Our target was an Spx/MgsR family RNA polymerase-binding regulatory protein from Aquisalimonas, possibly a single domain of it.

Target sequence: MVMLYGIRNCDTCRKALKWLESAGIEAGFHDFRRDGVPEARVQHWLQTLGAEQVISRRSPTWRKLGDADRARVDTAPVALVQEWPNLIRRPVLEDGGDVVVGFREAEYAERFGGGAA

The site centred on the target's strand from G28 to D31. Nearby lay M1, M3 and Y5, the helical residues R14, L17, K18, E21, R34 and D35, and the loop residues R8, E26 and A27.

We began with a 63-residue minibinder: ELTYEEMAREYPREVSPARLRRILRAFLSSSKEGRMWFFLGDNIWVVVRRDPRGRPRFRFVRD

Predicted structure:
Amino acid sequence: MVMLYGIRNCDTCRKALKWLESAGIEAGFHDFRRDGVPEARVQHWLQTLGAEQVISRRSPTWRKLGDADRARVDTAPVALVQEWPNLIRRPVLEDGGDVVVGFREAEYAERFGGGAA
Amino acid sequence: ELTYEEMAREYPREVSPARLRRILRAFLSSSKEGRMWFFLGDNIWVVVRRDPRGRPRFRFVRD
């Protein structure tokens, strides 16, 4: 089962949703603002990819954090992103056991090429 | 709440029985509790959740 996590109004998330729809892939969507930040899924992404891949340090939210909060990336990253969901790089795709962060059309096409309509 | 008949009439490409069957299979395979949102294209969605008797129910949503 394919799952996409993000924020419904985010441009990159919209691009991924449109690509998956046009490719005939029925993915469930989890919106962090509507449905909350799922602790167990974030823990899995951090374990699979590491905080550097999952947490955006280039976002306006990151730039507004004080040093104490930025240090929490190393000490309590799940709690940090639950408090500031915009820190999570978007979208997050789960396909079986695989986790992919961000949307690049070529990467999605390579993953789903046999299922493309 | 928008009905299937209304949505299929307005969005015949996006709303079809074959597609809803695929969505139902995806929902049932997930084992997730609660509701699950599927993007249908354009600005429309379907939300799938179990009713109190455990039956999957579809609800269509327009952005």

Its first strand paired with the target's through backbone hydrogen bonding between binder W37 and target F29, while arginines on its second helix reached the target's E21 and E26. All structures and outcomes here were computed, and none was measured.

## Step 1: F38L

As a variant of the starting design, F38L was a weaker predicted binder. On the first strand, phenylalanine had rested against the target's E26, A27 and G28, which leucine only grazed. That patch probably favored a broad ring, and F38 stayed.

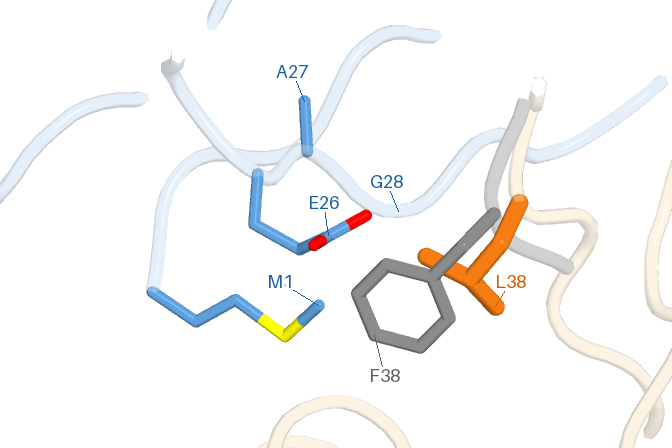
F38L beside target M1, E26, A27 and G28, with the old side chain gray, the new one orange and target residues blue. Throughout, dashed lines are the polar contacts of just the one model drawn; a bond that most other predictions lack is treated as absent in the text.

## Step 2: M36T

With M36T, engagement was predicted to improve. Threonine kept this strand position's contact with target G28 and gave up M1 and M3, while binder K32 gained a hydrogen bond to target H30. A short, branched side chain may have suited the strand better. This became the working design.

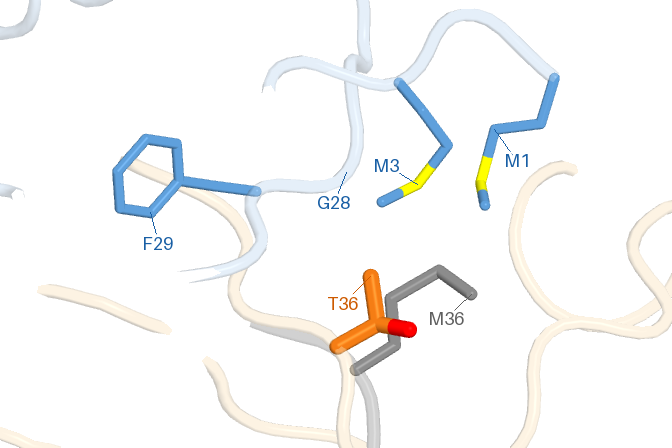
M36T near target M1, M3, G28 and F29.

## Step 3: S30R

Predicted affinity for S30R fell sharply. Serine in this loop had touched target M1. Arginine reached M3 too, but binder K32 lost its hold on target M3 and H30, perhaps crowded out. We kept serine.

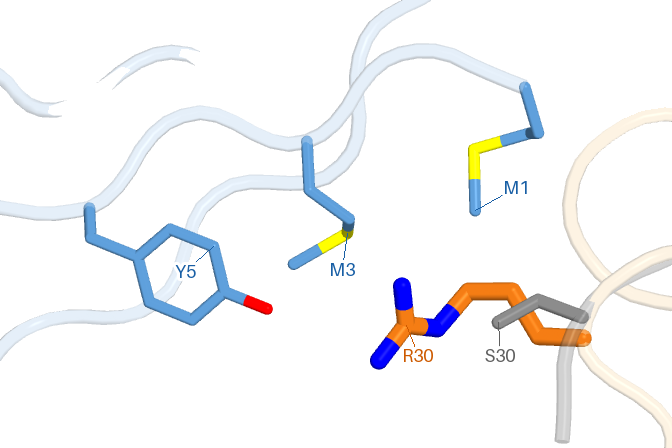
S30R near target M1, M3 and Y5.

## Step 4: R19V/R22L/S30E/K32E

Here's what R19V/R22L/S30E/K32E did: it greatly lowered predicted affinity. No reliable pose emerged. The replacements removed the helix arginines that paired with target E21 and E26 and put two acids in the loop facing M1, M3 and H30. None could be blamed alone, and all were dropped.

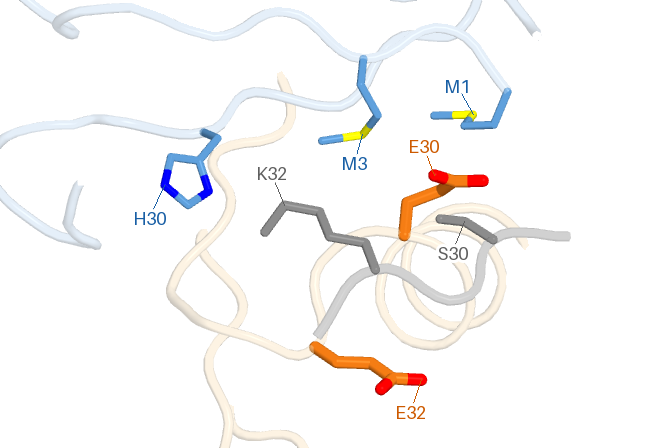
S30E and K32E with target M1, M3 and H30.

## Step 5: G41S

Consider G41S, which made modelled binding much worse. The first-strand glycine had only brushed target E21, yet serine left no trustworthy pose. Contacts did not explain this; the backbone may have needed glycine's flexibility, and we retained it.

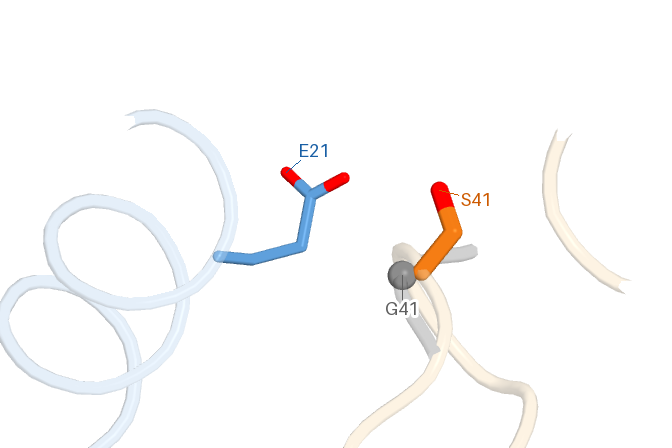
G41S beside target E21.

## Step 6: R35K

Against the working design, R35K was a weaker predicted binder. The loop arginine had formed a salt bridge with target D35, whereas lysine found no lasting contact, and binder W37 lost its own hydrogen bond to D35. Positive charge alone seemed insufficient, so arginine stayed.

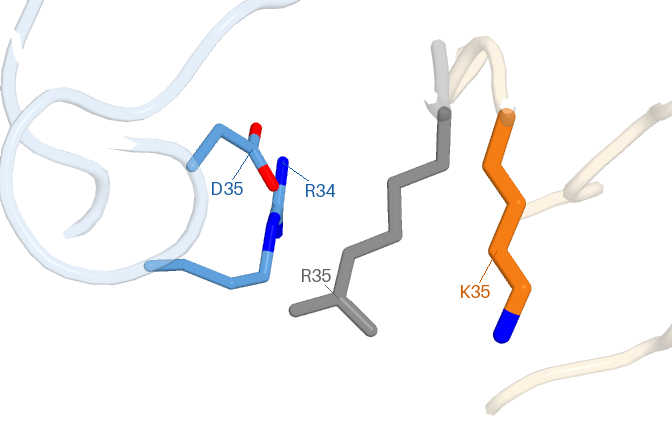
R35K near target R34 and D35.

## Step 7: K32L

If the binder took on K32L, engagement was expected to suffer. Leucine lay against target M1 and M3 but gave up lysine's packing and hydrogen bond with H30. This loop position apparently needed a polar group, and leucine was set aside.

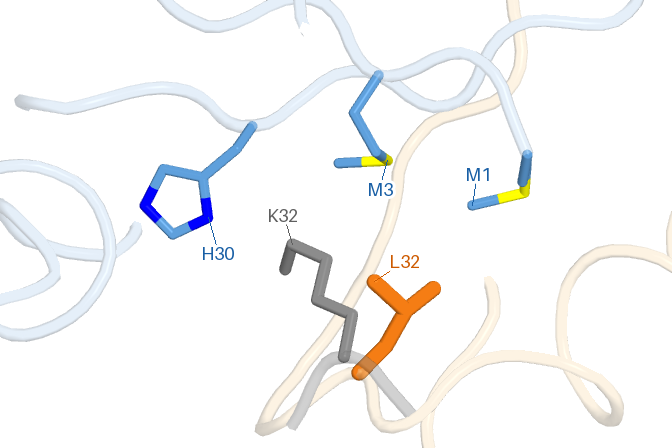
K32L with target M1, M3 and H30.

## Step 8: T36Q

Predicted affinity for T36Q dropped steeply. Glutamine traded target G28 for M3, and binder W37 again lost its hydrogen bond to target D35. Like methionine, it was perhaps too long and flexible here. Threonine remained.

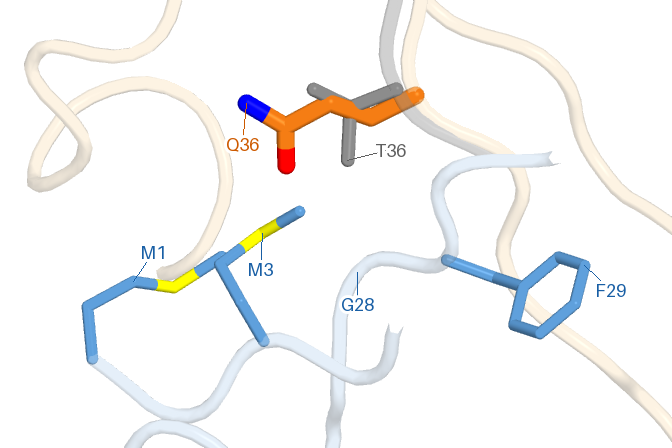
T36Q near target M1, M3, G28 and F29.

## Step 9: K32H

Here's what K32H did: it raised predicted affinity. Histidine still packed against target M3 and H30, added Y5, and made its hydrogen bond to Y5 instead of H30. A ring that could both pack and hydrogen-bond plausibly suited these partly polar neighbours. It joined the working design.

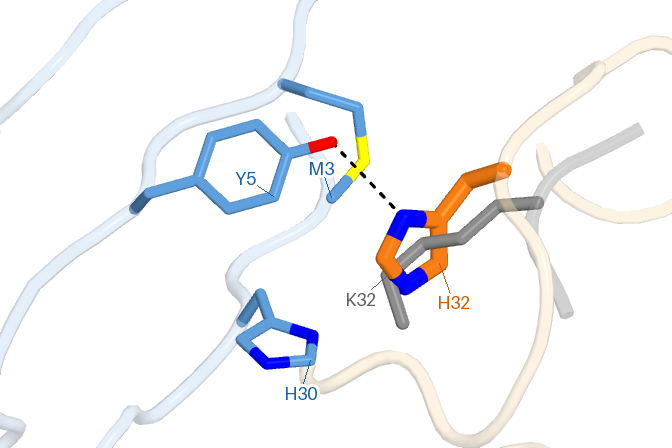
K32H with target M3, Y5 and H30.

## Step 10: R19K/R35Q/I44D/R55T

Consider R19K/R35Q/I44D/R55T, which improved modelled binding. Lysine kept the salt bridge to target E26 but not E21, and glutamine met target D35 with a hydrogen bond instead of a salt bridge. Strand positions 44 and 55 made no persistent contact before or after. Elsewhere, binder D42 gained a backbone hydrogen bond to target R14, although binder R59 came near the like-charged target R34.

No single replacement could take the credit, and all four were carried forward. In the new working design, H32 hydrogen-bonded to target H30.

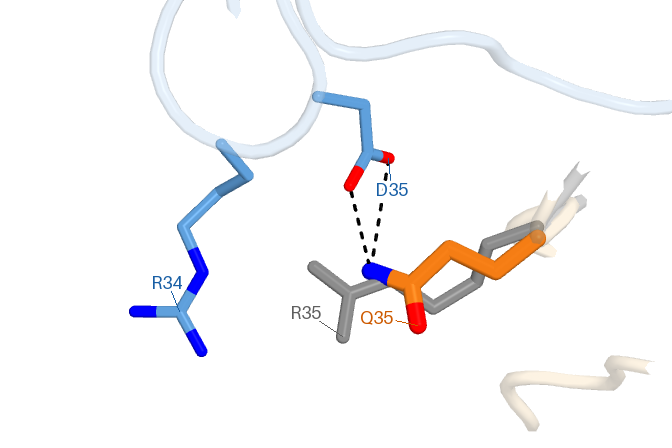
R35Q near target R34 and D35.

## Step 11: K19H

As a variant of the working design, K19H was predicted to bind about equally well. Histidine replaced the helix's salt bridge to target E26 with a hydrogen bond, suggesting that a full charge was dispensable here. We kept lysine.

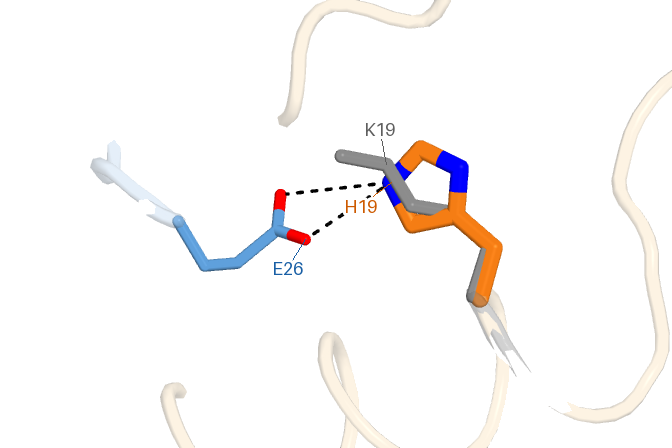
K19H beside target E26.

## Step 12: K19H/F38M/W45E/D63E

With K19H/F38M/W45E/D63E, engagement was expected to be severely impaired. No dependable pose was found. K19H alone had been tolerated, which pointed toward the others. F38 had covered target M1, A27 and G28, second-strand W45 had covered R8, L17 and F29, and terminal D63 had paired with R8. Losing two aromatic rings was a plausible cause, and the set was discarded.

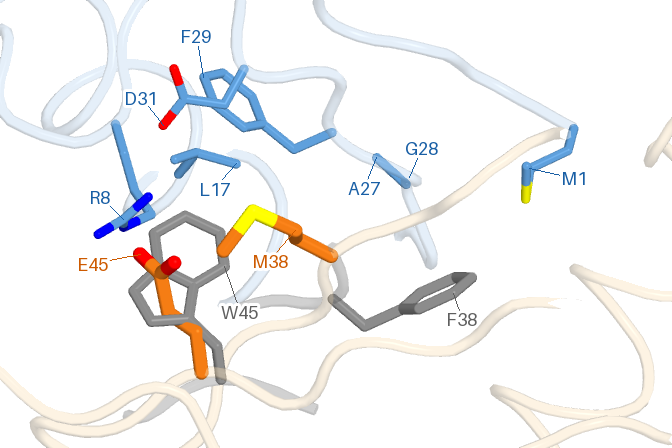
F38M and W45E laid onto the earlier pose, with target residues including M1, R8, L17, G28 and F29.

## Step 13: K19R/H32F/Q35E/T36A

Predicted affinity for K19R/H32F/Q35E/T36A went far down. Arginine regained target E21, but phenylalanine lost Y5 and H30, and alanine lost its grip on M3 and G28. Glutamate, now sharing the charge of target D35, scarcely touched it. These losses probably added up, and we kept none of the four.

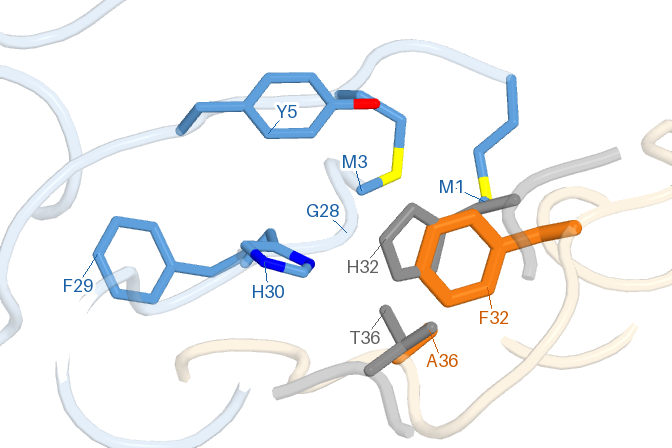
H32F and T36A near target M1, M3, Y5, G28, F29 and H30.

## Step 14: I23K/A26Q/Q35V/L40E

Here's what I23K/A26Q/Q35V/L40E did: it cut predicted affinity drastically. The pose became uncertain. On the helix, I23 had skimmed target E26 and A26 had sat against M1. Valine could not reproduce glutamine's hydrogen bond to target D35, and strand residue L40, without a regular target contact, may have supported the fold. The cause stayed unresolved, and the working design stood.

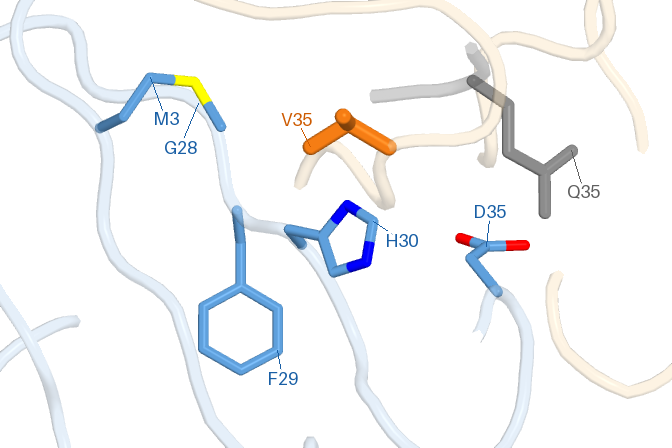
Q35V laid onto the earlier pose, with target M3, G28, F29, H30 and D35.

## Step 15: D42I

Consider D42I, which left modelled binding about the same. Both residues hydrogen-bonded to target R14 through the loop's backbone, which likely explained why the side chain mattered little. Aspartate stayed.

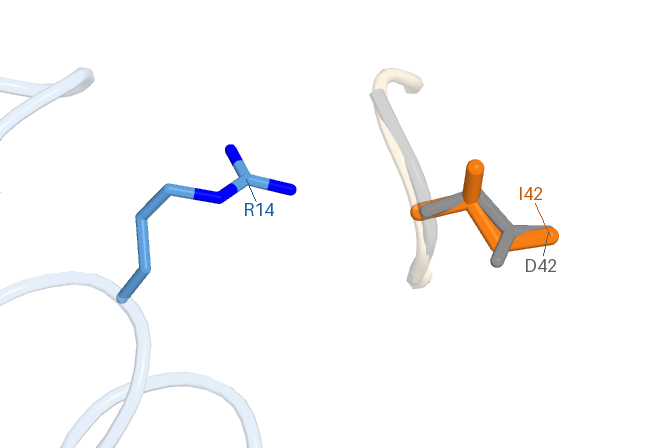
D42I beside target R14.

## Step 16: K19P/S30R/Q35S/F39L

Relative to the working design, K19P/S30R/Q35S/F39L was a far weaker predicted binder. It adopted a different pose. Proline, a poor helix former, lost target E26, arginine moved from M1 to D35, and serine went from D35 to E39. Strand position 39 left target L17 and K18 for I7, F32 and R33. S30R had already fared badly alone, though the others may have contributed. All were rejected.

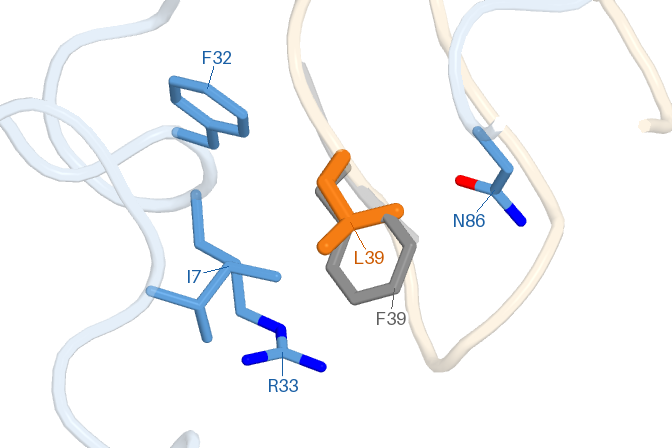
F39L with the old binder laid onto the new pose, near target I7, F32, R33 and N86.

## Step 17: S30G

If the binder took on S30G, engagement was expected to be preserved. Glycine only just reached target M1, so serine's contact apparently contributed little. Beside the arginine result, this suggested that staying small mattered more. Serine was retained.

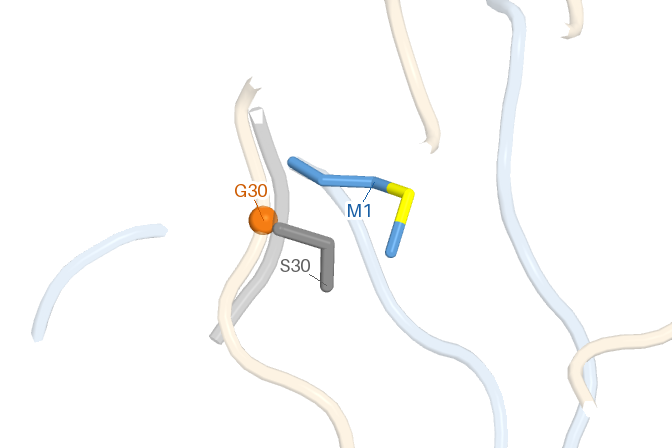
S30G beside target M1.

## Step 18: R13D/T36A/F39H/R53D

Predicted affinity for R13D/T36A/F39H/R53D fell a long way. Loop positions 13 and 53 had no stable contact either way. Alanine gave up firm packing on target M3 and G28, and histidine abandoned phenylalanine's seat on L17 and K18, merely skimming R14 and E21. Lost packing was a reasonable explanation, though no replacement was isolated. The working design was unchanged.

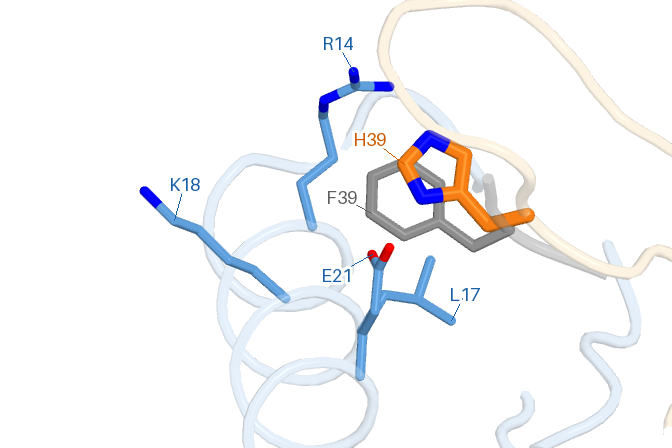
F39H near target R14, L17, K18 and E21.

## What this target wanted

The best design came from step 10 and carried R19K/K32H/R35Q/M36T/I44D/R55T. It had a confidently modelled interface and was predicted to bind far better than the start.

Final sequence: ELTYEEMAREYPREVSPAKLRRILRAFLSSSHEGQTWFFLGDNDWVVVRRDPRGTPRFRFVRD

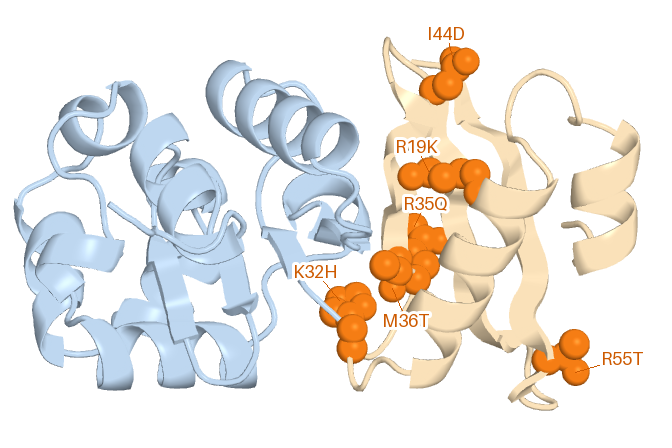
The final complex, with the target pale blue, the binder pale orange and side chains differing from the start as orange spheres.

The predictions favored an aromatic core around the paired strands: binder W37 along target F29, F38 over M1, A27 and G28, F39 on L17 and K18, and W45 against R8, L17 and F29. Of these, only F38 was tested alone.

Around that core, they favored short, branched threonine at binder position 36 and histidine at 32, packing and hydrogen-bonding near target Y5 and H30. Position 35 did well with arginine or glutamine contacting target D35. Binder K19 and R22 paired with target E26, and D63 with target R8, while histidine also served at 19 and position 42 tolerated isoleucine.

The predictions argued against arginine at binder position 30, leucine at 32 or 38, lysine at 35, long side chains at 36, and giving up glycine at 41 for serine.